Designing an antibody Fv against a bacterial thioredoxin-like protein

The binder covers a patch of helix, loop and strand on its target, a bacterial thioredoxin-like fold domain-containing protein. This surface mixes hydrophobic side chains with polar groups and a few positive charges.

Target sequence: MKIQVAGPGCPRCKETHKNVINACAELNLAADVEYITDIAKITQLGILATPAVIVDGKVVLSGRMPTVEELKRLLQK

Starting Fv: VH: QVQLVQSGAEVKKPGASVKVSCKAFGYTSTNAYMHWVRQAPGQGLEWVGWIAMSTGITNYAQKFQGRVTMTRDTSISTAYMELSRLRSDDTAVYYCARNPLSDPYFDIWGQGTMVTVSS VL: DIQMTQSPSSVSASVGDRVTIACRASESVVDGLNWYQQRPGKAPQLLIYAADFLESGVPSRFSGSGSGTDFTLTINSLQPEDFATYYCQQILVIPVTFGGGTKLEIK

Structure prediction before any mutation:
């Protein structure tokens, strides 16, 4: 499973990245988590708002900061 | 204070091209997308595509791929949309709309540019 | 592509009425759903973002609800300036897509 967190490093983006890490740990999930901060890369991915969470190439959330519990629900699908 | 001002109405013949401009005032952030949306007379809103103002990277709706080109000139805070090989069903009001990178919505819209395609 | 279906396509109502407009997405957009108001001859204006947050300056008689695929815009106690066309928009993924619109007319 590949998880990408996209955002230029704002507080919400950093917290989103942390929450993804914590959700993976709580689920004992072996995921490759990438934090993308390069605006050109974010744009190339077609991200409409940050922070964004991308799971195996699919945007599952953008424009808000998810909780750890919300991420656990999204990642168990 | 922030506003988007578009170029004036255009009348074109089938087969021609049109280039619409959208100039931003009171806006200093480059972390935004400029979207283009059209509305045929009496019809709903149809997304054409967007351009990232900082990078110039574009994404177009499949319907317009190959006929639309979006560009920008950051030195004058202006985005452009060019639509080629015009046909009568391209008659519409064309809007530009700003989408801040941090916010998932179109917060500022241009006034619209009427493009009429007729023989 | 995610299709957005609005209902009804039009509604007639009187000042003071309560109106509810529905929007359905063909697949989940989570809360990436916005509502715009368009008055005749004008550009659309943002009313509600992220399903249920009012944009600054929008009267409290407007409210949004829903998540996933089913969303609702409610206007309590209609005012004369509310007679307009309303559009939902998903903005989770490209291509950005809009509902077909709901025209709210005076009865």

Binder residues are marked VH or VL and numbered sequentially along each chain. Every structure and binding outcome here comes from computation, and none from experiment. Each step makes one or more swaps in the parent, the best design so far.

1. VH Asn99, in CDR-H3, hydrogen-bonds to the backbone of target Leu48. Could VH N99Q weaken the interaction? Prediction: Unlikely; it should strengthen it, and the swap is kept. VH Gln99 makes the same bond, while VH Pro104 loses contact with target Ala49. The longer side chain may reach the backbone with better geometry.

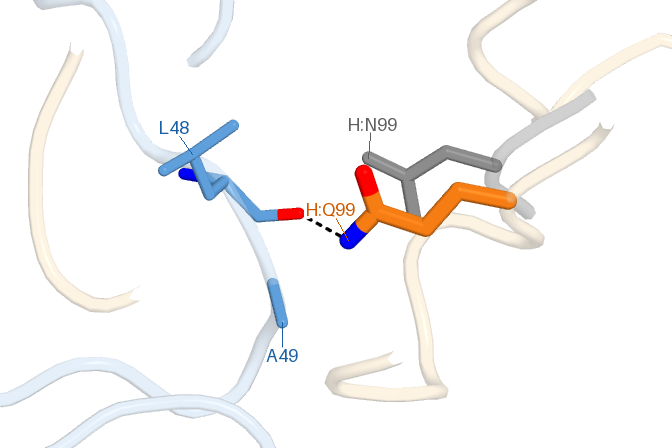
VH N99Q beside target Leu48 and Ala49, with the old side chain gray, the new one orange and target residues blue. Dashes in these pictures mark polar contacts in a single prediction; some don't hold up in repeat predictions, and the text doesn't count them.

2. VH Q99V replaces the amide bonded to target Leu48 with a small hydrophobic group. True or false: this strengthens binding. Prediction: False; modelled binding gets weaker, and the parent stays. VH Val99 makes no lasting contact. VH Trp50 and Leu101 gain contacts with target Leu48 and Ala49 respectively, but these apparently cannot replace the hydrogen bond.

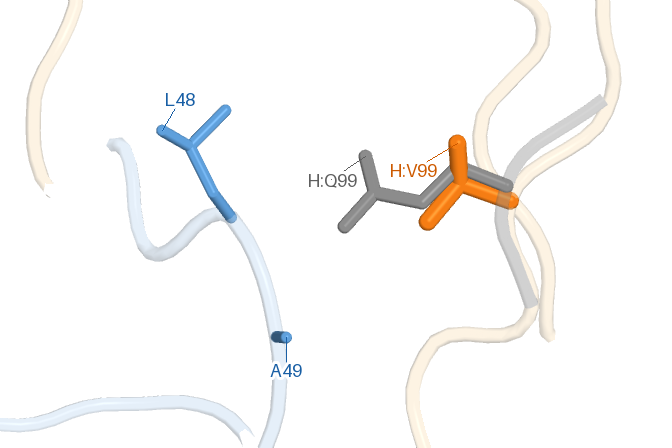
VH Q99V with target Leu48 and Ala49.

3. VL Ile94, in CDR-L3, rests against target Gly46 and Leu48. What is the verdict on VL I94N: tighter, looser or the same? Prediction: Tighter in the model, so the swap is carried forward. VL Asn94 still touches Leu48 and now hydrogen-bonds to the Gly46 backbone, probably satisfying an exposed polar group. Elsewhere, VH Trp50 meets target Leu48, VH Thr55 bonds to target Thr43, and VH Ile57 leaves target Ala40.

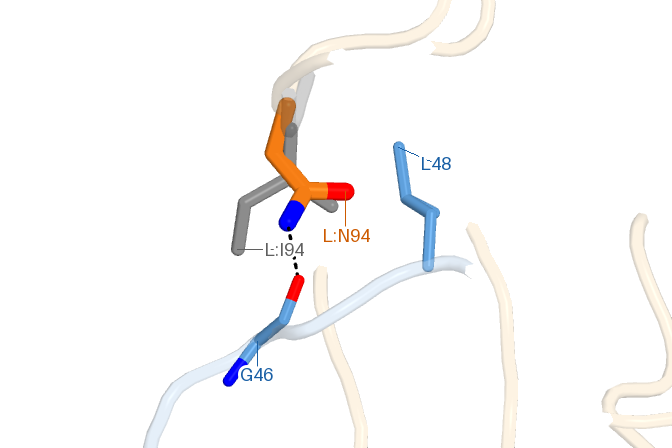
VL I94N with target Gly46 and Leu48.

4. VH Ser29, in CDR-H1, has no stable contact with the target. Should the VH S29Y variant bind worse than the parent? Prediction: No, it should bind about the same, and the parent stays. The tyrosine also finds no partner, which likely explains why its bulk matters so little.

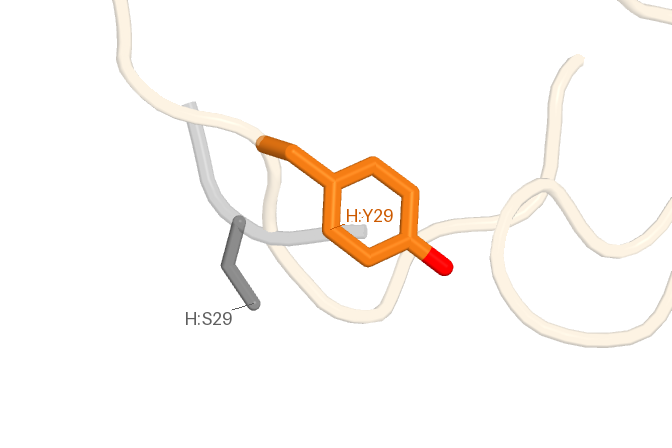
VH S29Y, with no target residue near enough to draw.

5. VH Asp103, in CDR-H3, only grazes target Ala49. Could VH D103V weaken the interaction? Prediction: Unlikely; it should stay similar, and the swap is not kept. The valine brushes target Leu48 and Ala49, and VH Leu101 gains a backbone hydrogen bond to target Thr50. Neither side chain at VH 103 seems engaged enough for the charge to matter.

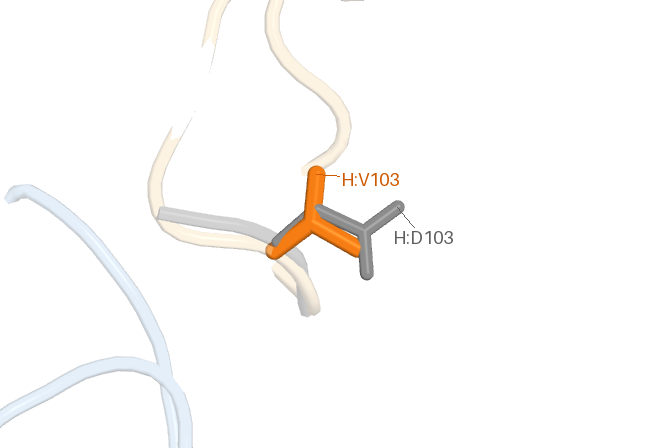
VH D103V, with no target residue close enough to show.

6. Neither VH Ser29 nor VL Gly32, in CDR-L1, holds a contact with the target. True or false: VH S29Y/VL G32N strengthens binding. Prediction: True, computed binding improves, and both swaps enter the parent. VL Asn32 hydrogen-bonds to the backbone of target Ser62, and VH Pro104 regains target Ala49. VH Tyr29 still makes no contact and is neutral alone in step 4, so the asparagine probably supplies the gain.

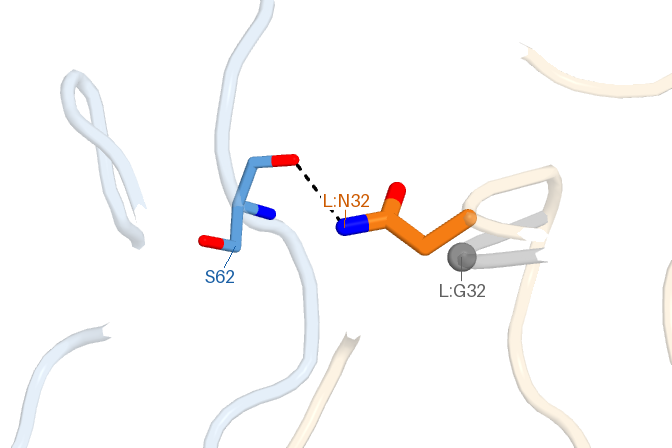
VL G32N with target Ser62.

7. VH Phe106, in CDR-H3, does not engage the target. Is binding with VH F106M tighter, looser or the same? Prediction: The same, as modelled, and the parent stands. Methionine makes no target contact either, and presumably serves as an adequate hydrophobic substitute within the Fv.

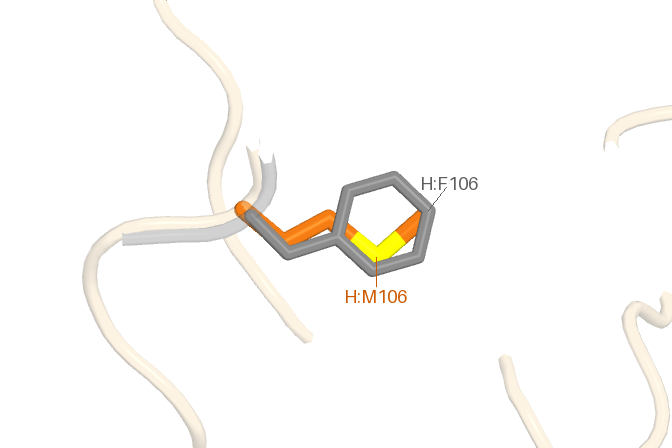
VH F106M, with no target residue within drawing range.

8. VH Leu101, in CDR-H3, lies against target Thr50, and their backbones share a hydrogen bond. Should the VH L101V variant bind worse than the parent? Prediction: Yes, it is expected to bind far worse, and it is dropped. The backbone bond survives, but the packing goes, as does the bond from the VH Ser102 backbone to target Arg12. VL Asn32 adds a bond to target Ser62. Valine is probably too short to fill the space beside Thr50.

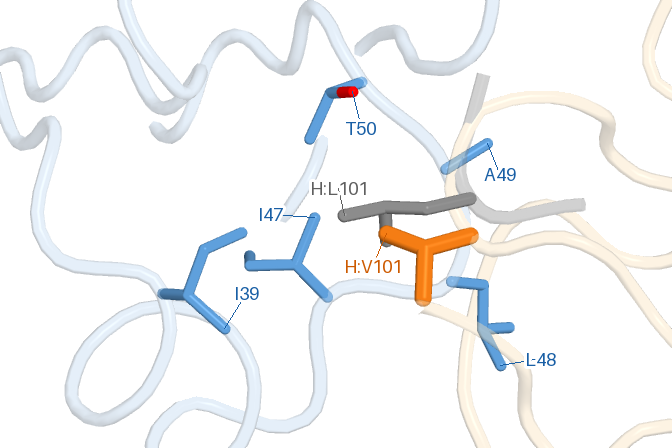
VH L101V with target Ile39, Ile47, Leu48, Ala49 and Thr50.

9. VH Asn31, in CDR-H1, skims target Ile39, while VL Asn32 bonds to the backbone of target Ser62. Could VH N31W/VL N32Y weaken the interaction? Prediction: Yes, it likely weakens it greatly, so the parent stays. VH Trp31 leans on Ile39, and VL Tyr32 trades Ser62 for contact with target Ala49 and Gly63, bonding to the latter's backbone. VH Ser102 loses target Arg12, and VL Leu92 loses target Val59. The larger rings may shift the fit, though neither swap can be blamed alone.

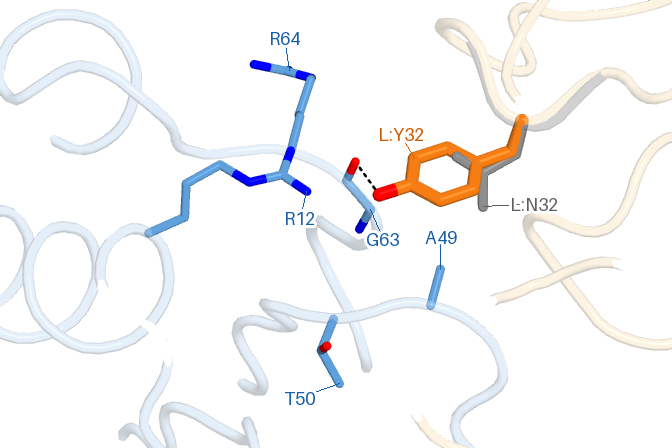
VL N32Y with target Arg12, Ala49, Thr50, Gly63 and Arg64, the old binder laid onto the new pose.

10. VH Ala32, in CDR-H1, has no regular partner on the target. True or false: VH A32Q strengthens binding. Prediction: False; computed binding is essentially unchanged, and the alanine stays. Glutamine gains no contact, suggesting that extra length here does not reach the target.

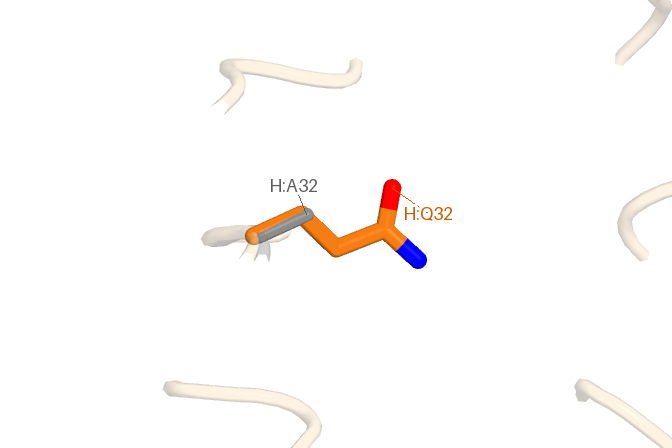
VH A32Q, with no target residue near enough to appear.

11. VH Tyr33, in CDR-H1, sits against target Thr43, Ile47 and Leu48 and hydrogen-bonds to the Ile47 backbone. What is the verdict on VH Y33D: tighter, looser or the same? Prediction: Far looser in the model, and the swap is discarded. The variant cannot be placed reliably on the target, so its contacts are unknown. A short, charged aspartate probably replaces neither the ring's packing nor the hydroxyl's reach.

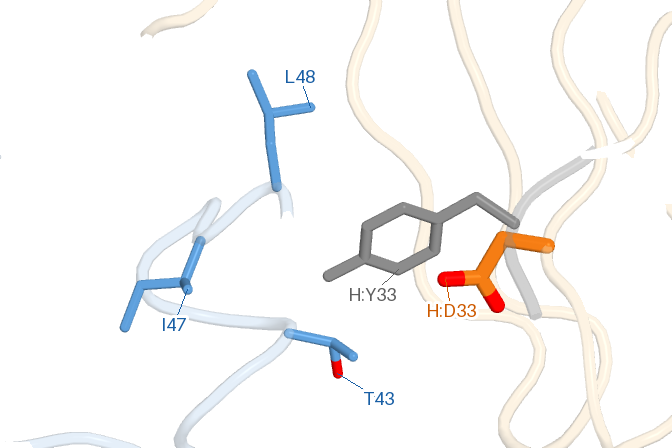
VH Y33D with target Thr43, Ile47 and Leu48, the variant laid onto the parent's pose.

12. VL Asn94 bonds to the backbone of target Gly46 and touches target Leu48. Should the VL N94S variant bind worse than the parent? Prediction: Yes, weaker binding is expected, and the asparagine stays. Serine only grazes both residues, although VL Val93 picks up target Val59. Polarity alone seems insufficient without the length to reach the backbone.

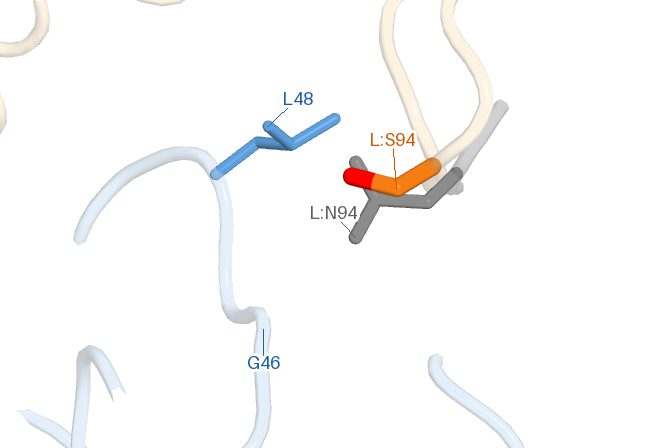
VL N94S with target Gly46 and Leu48.

13. VH Ser54, in CDR-H2, brushes target Ile39, and VL Asn32 bonds to the backbone of target Ser62. Could VH S54F/VL N32H weaken the interaction? Prediction: Yes, it likely does, and neither swap is kept. VH Phe54 presses on Ile39, while VL His32 keeps the backbone bond, adds another bond to Ser62 and nestles against target Leu61 and Ser62. These richer contacts do not explain the loss, and the two swaps cannot be separated.

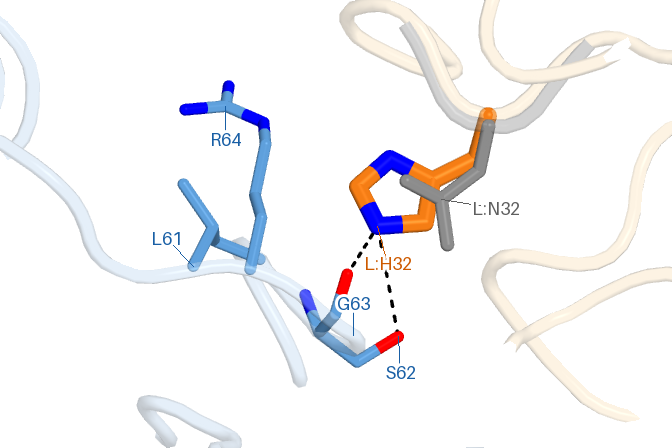
VL N32H with target Leu61, Ser62, Gly63 and Arg64.

14. VH Leu101 meets target Thr50 through both packing and a backbone hydrogen bond. True or false: VH L101I strengthens binding. Prediction: False; modelled binding is essentially unchanged, and the leucine stays. Isoleucine preserves both interactions, and VH Asn31 settles against target Ile39. Since isoleucine branches as valine does, the loss in step 8 probably reflects size rather than branching.

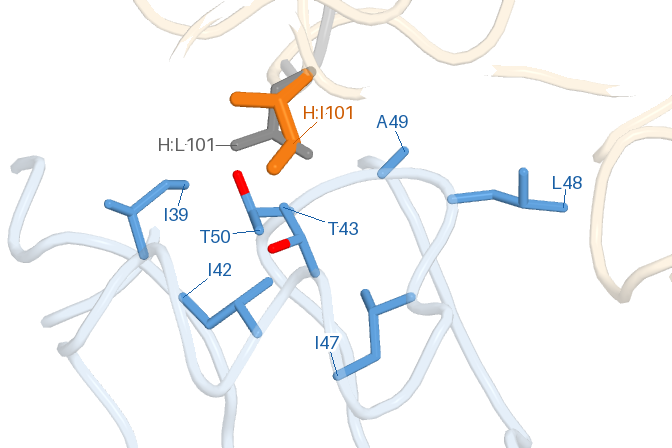
VH L101I with target Ile39, Ile42, Thr43 and Ile47 through Thr50.

15. VL Val30, in CDR-L1, lightly touches target Val60 and Arg64. Is binding with VL V30I tighter, looser or the same? Prediction: The same, as computed, so the parent is retained. Isoleucine makes firmer contact with Val60, but one added carbon may bury too little surface to matter.

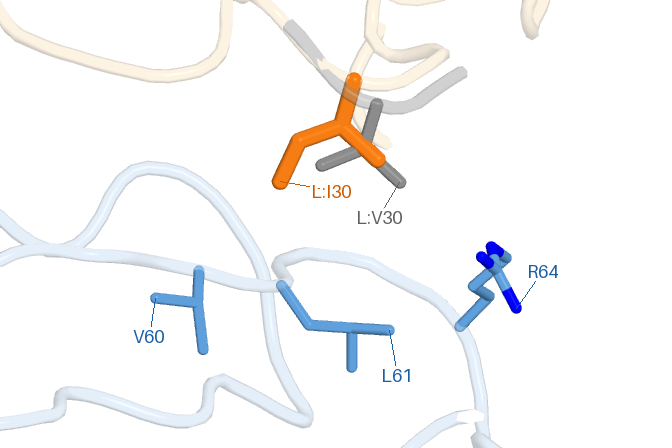
VL V30I with target Val60, Leu61 and Arg64.

16. VH Ile57, in CDR-H2, lies along a target helix at Ala40, Thr43 and Gln44. Should the VH I57N variant bind worse than the parent? Prediction: No, about the same is expected, and the parent stays. Asparagine still touches Thr43 and Gln44, and hydrogen-bonds to Thr43 and the Ala40 backbone. These bonds may just offset the lost hydrophobic contact and the cost of stripping water from an amide.

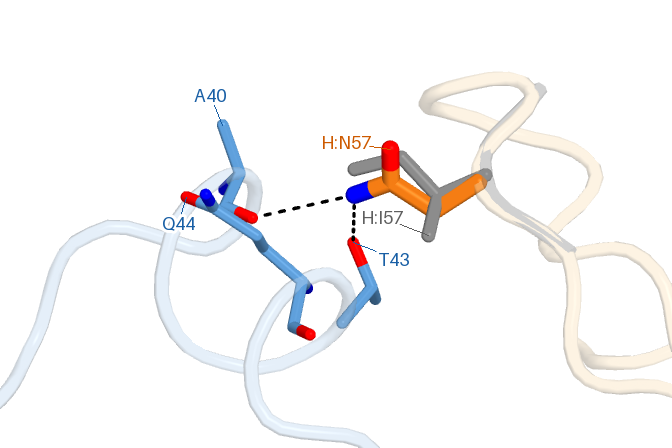
VH I57N with target Ala40, Thr43 and Gln44.

17. VH Thr55, in CDR-H2, contacts target Ile39 and Ala40 and hydrogen-bonds to target Thr43. Could VH T55W weaken the interaction? Prediction: Yes, it likely weakens it, and the threonine stays. Tryptophan still meets Ile39 and Ala40 but gives up the bond. A small hydroxyl-bearing side chain probably suits this helix face better than a large ring.

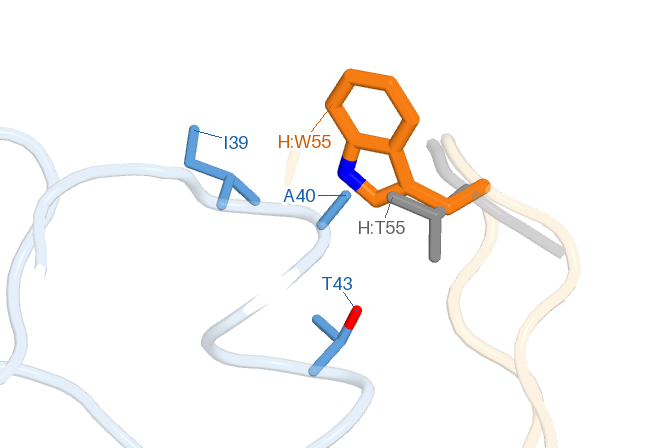
VH T55W with target Ile39, Ala40 and Thr43.

18. VH Gln99 bonds to the backbone of target Leu48, while VL Asn94 touches that residue and bonds to the backbone of target Gly46. True or false: VH Q99N/VL N94P strengthens binding. Prediction: False; computed binding gets weaker, and the parent stands. VH Asn99 keeps its bond, VL Pro94 touches Gly46 and Leu48 but cannot donate one, and VL Val93 gains target Val59. Steps 1 and 3 suggest that both swaps could contribute, in unknown shares.

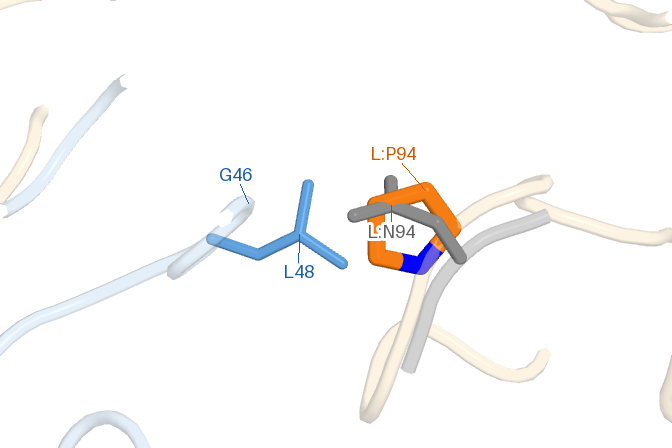
VL N94P with target Gly46 and Leu48.

The best design is the parent formed in step 6, carrying VH S29Y/N99Q and VL G32N/I94N. It is predicted to bind far better than the starting Fv, and its interface is modelled with confidence.

Final Fv: VH: QVQLVQSGAEVKKPGASVKVSCKAFGYTYTNAYMHWVRQAPGQGLEWVGWIAMSTGITNYAQKFQGRVTMTRDTSISTAYMELSRLRSDDTAVYYCARQPLSDPYFDIWGQGTMVTVSS VL: DIQMTQSPSSVSASVGDRVTIACRASESVVDNLNWYQQRPGKAPQLLIYAADFLESGVPSRFSGSGSGTDFTLTINSLQPEDFATYYCQQILVNPVTFGGGTKLEIK

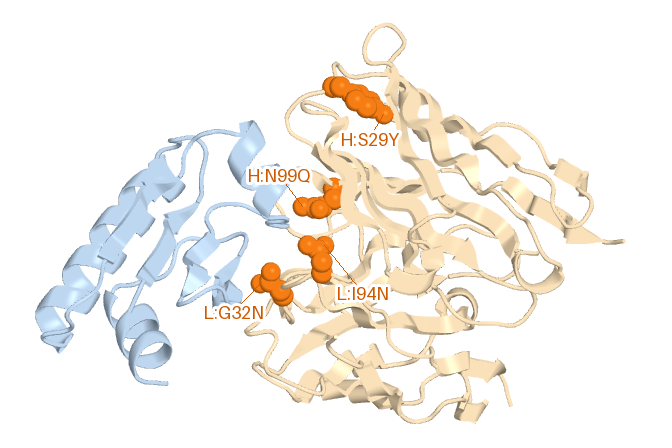
The whole final complex, with the target pale blue, the binder pale orange and side chains that differ from the start as orange spheres.

The predictions favor a binder that hydrogen-bonds to the backbone of this target's loops. Amide side chains of suitable length do best: VH Gln99 for target Leu48, VL Asn94 for target Gly46 and, probably, VL Asn32 for target Ser62. They also favor tyrosine at VH 33 against target Thr43, Ile47 and Leu48, leucine or isoleucine at VH 101 against target Thr50, and a small hydrogen-bonding residue at VH 55. VH 57 accepts either isoleucine or asparagine. VH Trp50, VL Ile91 and VL Val96 surround target Leu48, and VL Glu27 and Asp31 form salt bridges with target Lys58 and Arg64, though no step tests these positions.

The predictions disfavor shortening VH 101 or VL 94, removing the amide at VH 99, and placing aspartate at VH 33. Added rings also fare poorly, at VH 55 alone and at VL 32 when paired with VH 31 or VH 54, even where they make more contacts. Swaps that leave a side chain out of the target's reach are expected to change little.